Client: How does a binder cover a site that mixes greasy rings with charges and exposed backbone, without stranding polar groups away from water? My target is a DUF4286 family protein from Actinomycetes.

Target sequence: MAKGILYVESRPNSPEEAAAFNSWYDQTHMKEMLGIDGIVSARRFAPVTGDGPFVAVYEIEAEDIAIVQARLGETTKAGGFSPPVGLSTDPPPTVRFYRDITAPAP

Starting minibinder, 90 residues: SEEEEKKKVKKLKKEYKKAMPKIIKKMGIKANKDPKEKEKIIKEADKEFVKQAKKILDEYTDSDEEKVKFFYLFMGYFAIFLDLVKKILN

Here is the predicted structure of the unmutated complex.
Amino acid sequence: MAKGILYVESRPNSPEEAAAFNSWYDQTHMKEMLGIDGIVSARRFAPVTGDGPFVAVYEIEAEDIAIVQARLGETTKAGGFSPPVGLSTDPPPTVRFYRDITAPAP
Amino acid sequence: SEEEEKKKVKKLKKEYKKAMPKIIKKMGIKANKDPKEKEKIIKEADKEFVKQAKKILDEYTDSDEEKVKFFYLFMGYFAIFLDLVKKILN
Repeated sequence: MAKGILYVESRPNSPEEAAAFNSWYDQTHMKEMLGIDGIVSARRFAPVTGDGPFVAVYEIEAEDIAIVQARLGETTKAGGFSPPVGLSTDPPPTVRFYRDITAPAP
Repeated sequence: SEEEEKKKVKKLKKEYKKAMPKIIKKMGIKANKDPKEKEKIIKEADKEFVKQAKKILDEYTDSDEEKVKFFYLFMGYFAIFLDLVKKILN
């Protein structure tokens, strides 16, 4: 069983669109992401001072992280994700996968 | 690398921007007063953009990991395109 995270940075188009962006993220997008087998939980973070992007962290548990990457690609190609609201493409979102390297507790 | 990722982002943005007017022209999208007809046009434009975006991603990315890396960029341009189609239909 492989464990890890999908780390996403993204921004609303403008301060005026931030409420709609966050509503789409929280009410639509996270539910769609959590529907992907192997994505077991999700949390979102706002910057403490308002200058940074919003962060989403998705916990992954699967036989291989590559399986989750393939499932995301398949869902995207099948049109399984709703169009975002207020999502900025400039700067573009940042997307990273990380493996859990935490040592087991004694 | 970060520099390679920035170059691919730039290329993907360029290709998505080029695809939008091509689809609009190909489908003959223009102002329309019929709500049912507008809904049909939006759904068809949606499918056509997803089809073109798949081709663009396949051309400029080599793996599922890389495709997921640019997934949110695709989604952003998808929303831009659909907003543009809705604006033209009005």

Consultant: It has to match both shape and chemistry. Every structure and binding verdict here is a computed prediction, not a measurement.

Client: Say we engineer Gly76 to Gln and Leu82 to Trp into the binder. Gain, loss, or no real change?

Consultant: A large predicted loss. Both sit in helix 3, the main binding helix. Gly76 grazes the target's Pro84, Leu87 and Thr89, while Leu82 rests on its Pro83. The variant has no reliable placement. Crowding is plausible, but neither mutation can be singled out.

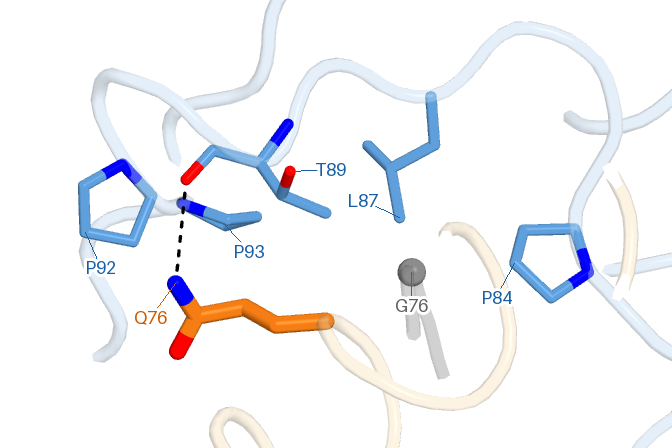
Gly76 to Gln near target Pro84, Leu87 and Thr89, with the old residue gray, the new orange and the target blue. Only one of the repeated predictions is pictured each time, with dashes for its possible hydrogen bonds; the discussion ignores those that don't recur across predictions.

Client: What's the verdict on Tyr72 to Phe?

Consultant: Unfavourable, with weaker binding predicted. This helix 3 tyrosine nestles among target Val8, His29, Pro93 and Val95 and hydrogen-bonds to His29. Phe leaves the binding geometry uncertain. Since it lacks only the hydroxyl, that bond probably matters.

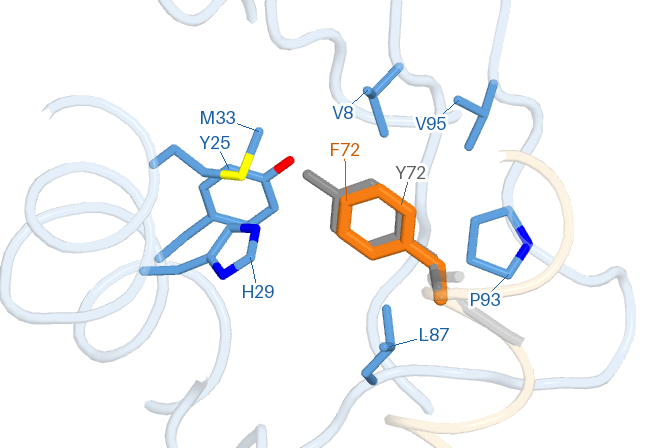
Tyr72 to Phe, with target Val8, His29 and Val95.

Client: How would you characterise the impact of Tyr72 to Trp on the bound state?

Consultant: The modelled bound state is greatly destabilised. No dependable arrangement replaces the tyrosine's contacts. The larger ring may neither fit nor present its hydrogen-bond donor to the target's His29.

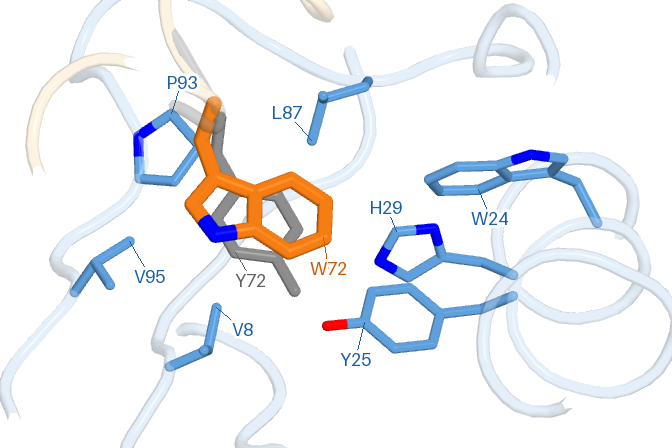
Tyr72 to Trp, with target Trp24, His29 and Pro93.

Client: Say we put in Lys22 to Glu. Gain or loss?

Consultant: No real change is predicted. Neither side chain keeps contact with the target from this spot in helix 1, which probably explains why reversing the charge matters so little.

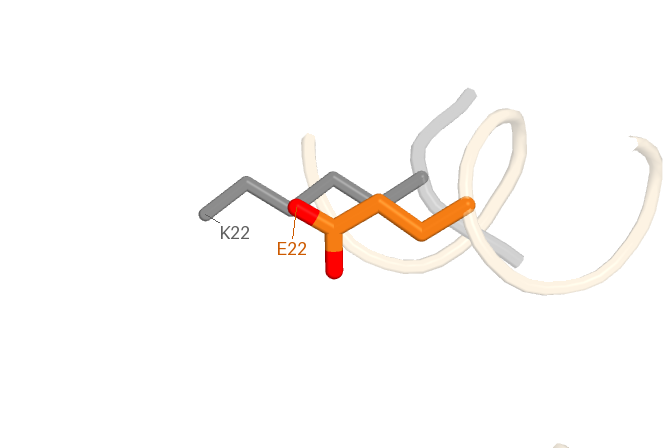
Lys22 to Glu, with no target residue close enough to draw.

Client: And the verdict on Tyr72 to Lys?

Consultant: Unfavourable, with far weaker binding expected. The complex is too uncertain to assign new contacts. Lysine gives up the ring and would presumably bury a charge among the target's valines and proline.

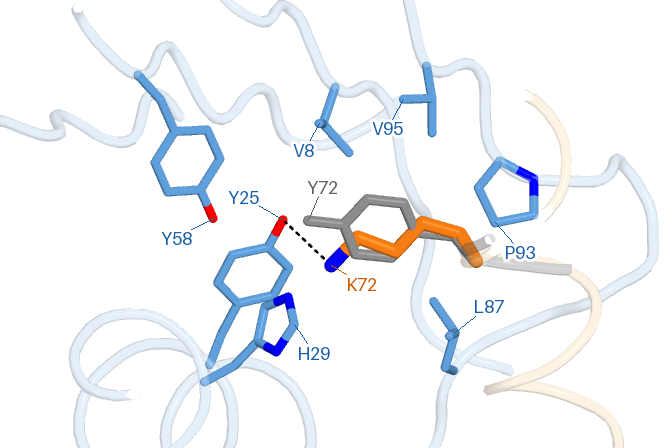
Tyr72 to Lys, with target Val8, His29 and Tyr58.

Client: How do Asp64 to His and Tyr77 to Asn together affect the bound state?

Consultant: It is predicted to be strongly destabilised. In the incumbent, still the starting design, these helix 3 residues both touch the target: Asp64 at Gln69 and Ala70, Tyr77 at Thr89. Their replacements cannot be placed reliably, and this round alone cannot divide the blame.

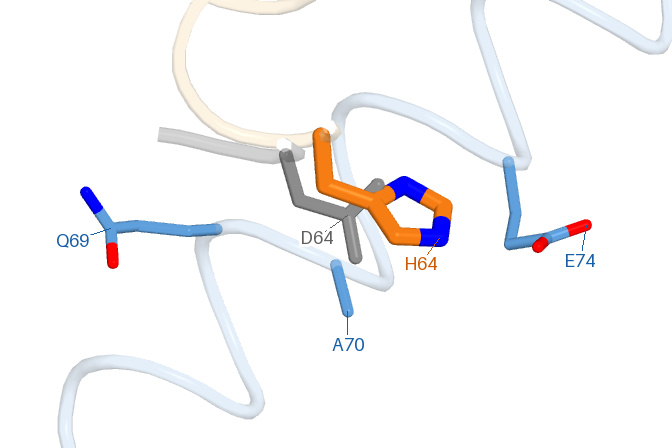
Asp64 to His, with target Gln69, Ala70 and Glu74.

Client: Suppose we make Tyr77 to Asn alone. Gain, loss, or neither?

Consultant: A large computed loss, so this mutation could account for the previous round. Again no trustworthy complex emerges. Short, polar asparagine probably cannot cover target Thr89 as the ring does.

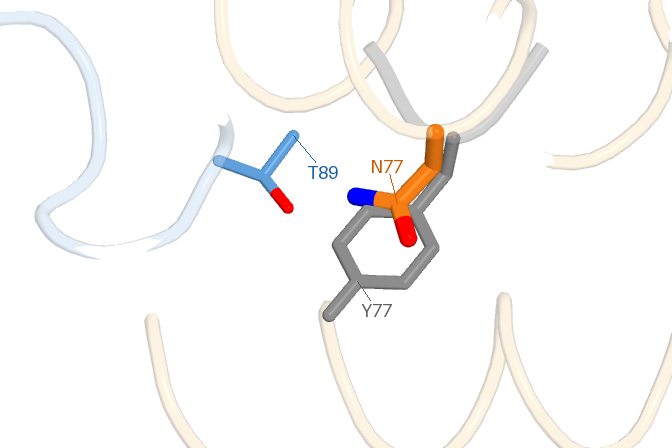
Tyr77 to Asn beside target Thr89.

Client: What's the verdict on Tyr77 to Arg?

Consultant: Unfavourable: predicted binding weakens, though less than with Asn. A longer chain might partly replace the ring against target Thr89, but the geometry is too doubtful to confirm that.

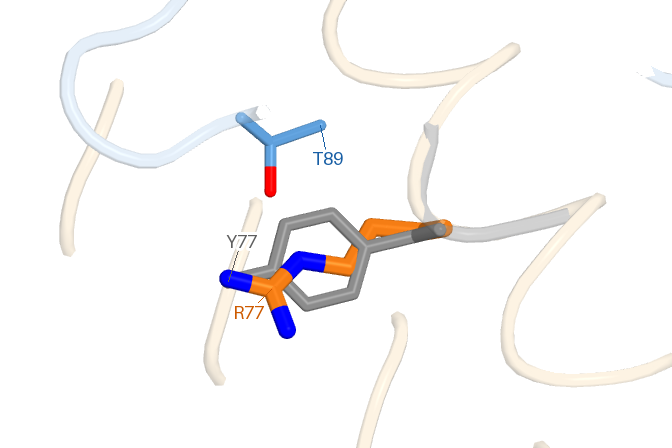
Tyr77 to Arg beside target Thr89.

Client: How would you characterise the bound state with Phe78 to Arg and Ile80 to Lys?

Consultant: Greatly stabilised in the prediction, making this the incumbent. Both lie in helix 3. Arg78 keeps the phenylalanine's contact with target Pro83 and adds a hydrogen bond to the backbone of target Phe81. Lys80 lies against target Thr89, which isoleucine only brushed, while the binder's Met75 loses contact with target Trp24 and His29. Long chains with polar tips may suit these loops, though neither mutation earns separate credit.

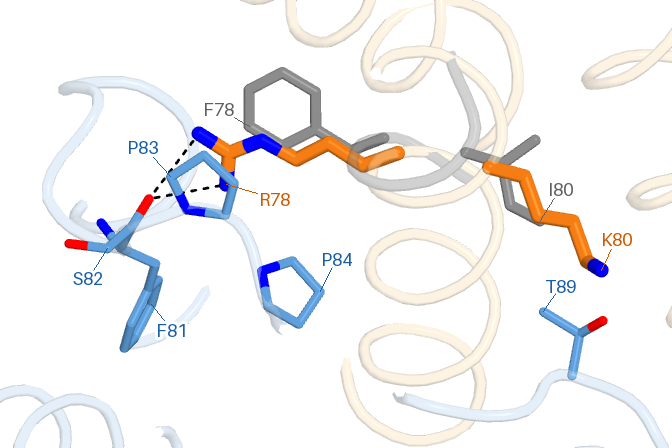
Phe78 to Arg and Ile80 to Lys, with target Phe81, Pro83 and Thr89.

Client: Say we add Phe71 to Trp. Gain, loss, or no real change?

Consultant: A predicted loss. In the incumbent's helix 3, Phe71 touches target Thr76 and Phe81. Trp keeps Phe81 and reaches His29 and Met33, but leaves Thr76. Its bulk may fit awkwardly despite the wider reach.

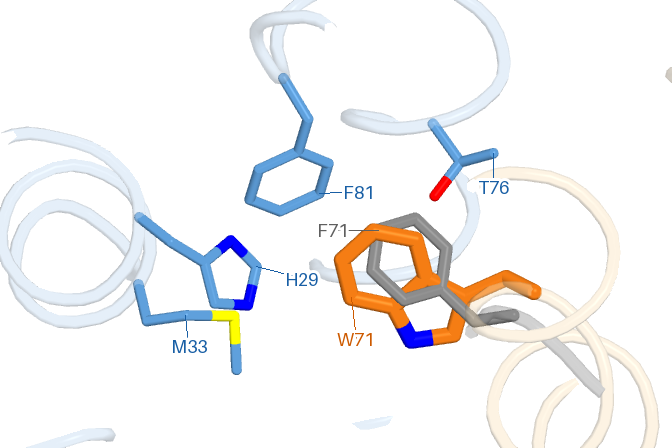
Phe71 to Trp, with target His29, Met33, Thr76 and Phe81.

Client: Your verdict on Val9 to Trp?

Consultant: Unfavourable, with weaker modelled binding. Both residues meet target Pro92 from helix 1, so the large ring finds no new partner. The contacts don't explain the decline.

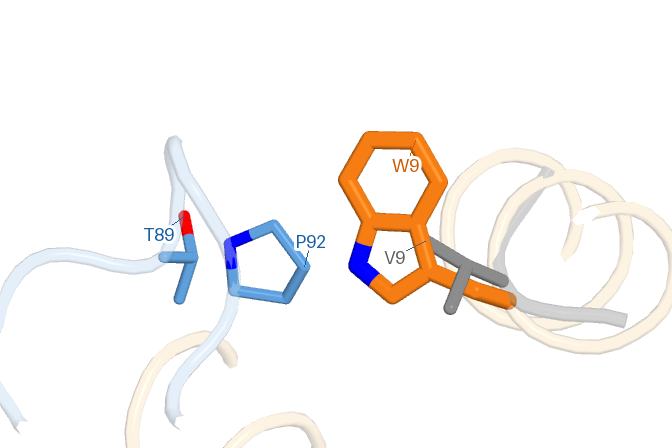
Val9 to Trp, with target Thr89 and Pro92.

Client: What do Asp64 to Arg and Gly76 to Pro do to the bound state?

Consultant: They sharply destabilise it in the model. Arg64 keeps target Gln69 and Ala70 and adds Ala66. Pro76 presses on target Leu87, Ser88, Thr89 and Pro93, where glycine made only glancing contact. Other contacts reshuffle, with binder Val9 and Leu73 losing target Pro92 and Thr89 respectively. Proline may distort helix 3, but its effect isn't isolated.

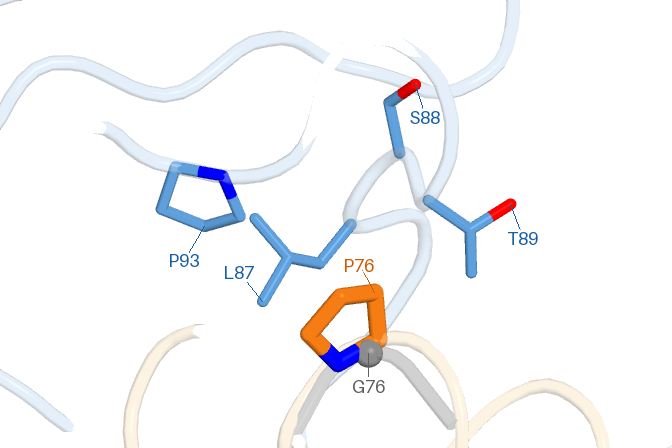
Gly76 to Pro, with target Leu87, Ser88, Thr89 and Pro93.

Client: Say we engineer in Lys67 to Val. Gain or loss?

Consultant: A large predicted gain, and it joins the incumbent. Lys67, in helix 3, had no steady partner, whereas valine sits against target Lys77. Helix 2 engages too: Asp58 forms a salt bridge with that lysine, Leu57 touches it, and Val50 meets target Gly79. Removing a nearby positive charge plausibly lets the target's lysine settle in.

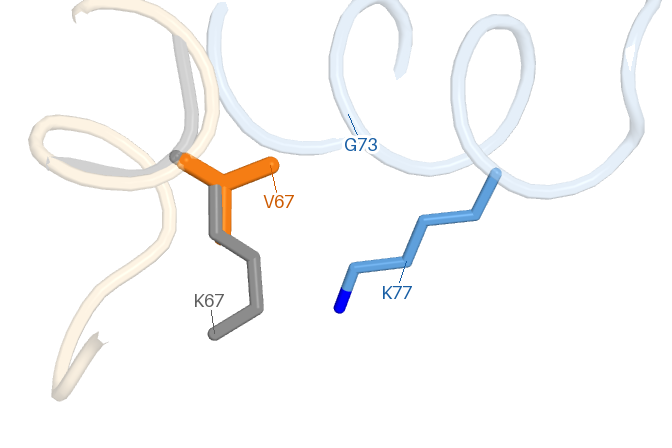
Lys67 to Val, with target Gly73 and Lys77.

Client: What's the verdict on Ala79 to Leu?

Consultant: Neutral. Expected binding is about the same, so alanine stays. From helix 3, leucine extends the contact with target Pro84 to Val85 and Gly86. Among other shifts, though, binder Lys13 loses its hydrogen bond to target Thr89. Gains and losses may cancel.

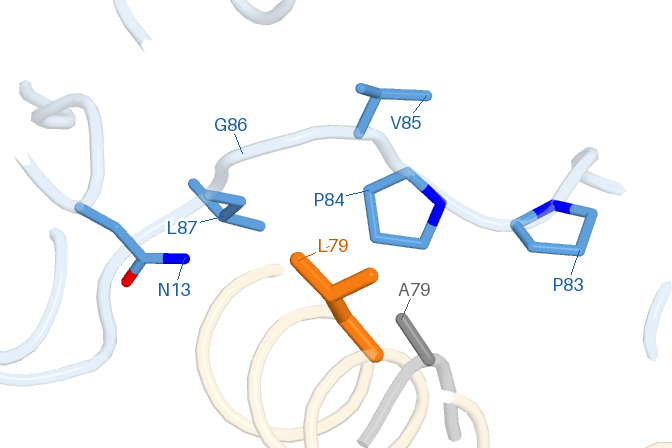
Ala79 to Leu, with target Pro84, Val85 and Gly86.

Client: How would you characterise the impact of Phe71 to Met?

Consultant: The computed bound state is stabilised, and this becomes the incumbent. Phe71 was touching target Met33 and Thr76; methionine touches Thr76 and Phe81. Binder Val67, Phe74 and Met75 pick up target Gly73, Lys77 and Trp24 respectively, though Leu57 lets go of Lys77. Given the tryptophan result, a slimmer, flexible chain may help the helix seat.

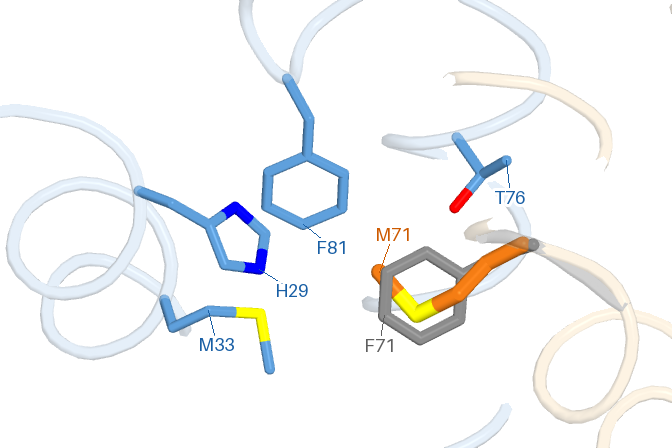
Phe71 to Met, with target Met33, Thr76 and Phe81.

Client: Say we introduce Lys13 to Glu. Gain, loss, or no real change?

Consultant: No real change in predicted binding, so the incumbent stands. From helix 1, Lys13 forms a salt bridge with target Asp90 and a hydrogen bond to the backbone of Thr89, while glutamate merely skims Thr89. The contacts don't explain this tolerance; perhaps water competes for those bonds.

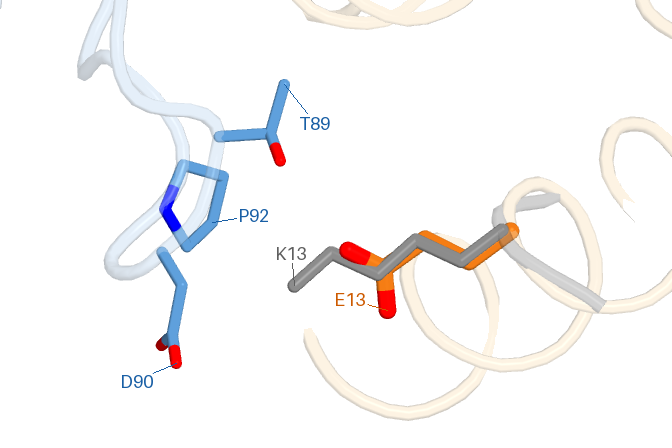
Lys13 to Glu, with target Thr89, Asp90 and Pro92.

Client: Which design ranks highest overall?

Consultant: The one carrying Lys67 to Val, Phe71 to Met, Phe78 to Arg and Ile80 to Lys. It is predicted to bind far better than the start, with a confidently modelled interface.

Its sequence: SEEEEKKKVKKLKKEYKKAMPKIIKKMGIKANKDPKEKEKIIKEADKEFVKQAKKILDEYTDSDEEVVKFMYLFMGYRAKFLDLVKKILN

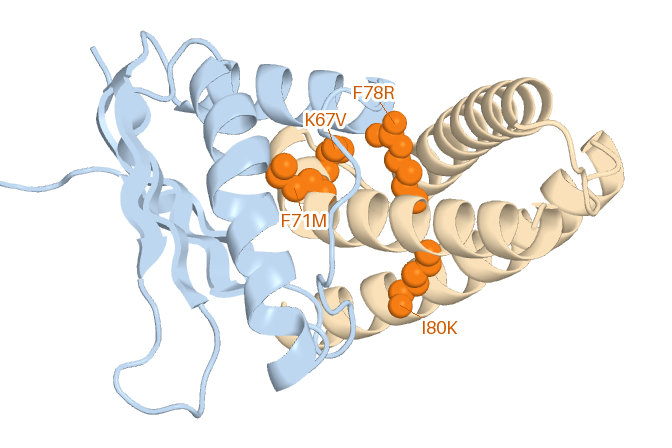
The whole final complex, target pale blue and binder pale orange, with side chains that differ from the start as orange spheres.

Client: So what does this target want from a binder?

Consultant: The predictions favour a largely hydrophobic helix 3 face, with Tyr72 bonding to target His29 and Tyr77 covering target Thr89. Binder Val68 and Met75 add nonpolar contacts, though neither is varied here. Flexible Met is preferred at 71, and small, uncharged Val at 67, leaving target Lys77 to pair with binder Asp58. Along the target's loops, Arg78 and Lys80 are favoured as a pair.

They argue against replacing either tyrosine, or putting tryptophan at binder positions 9 or 71. Keeping Gly76 is prudent, although both its replacements come with a second mutation. Extra contacts alone do not ensure better predicted binding.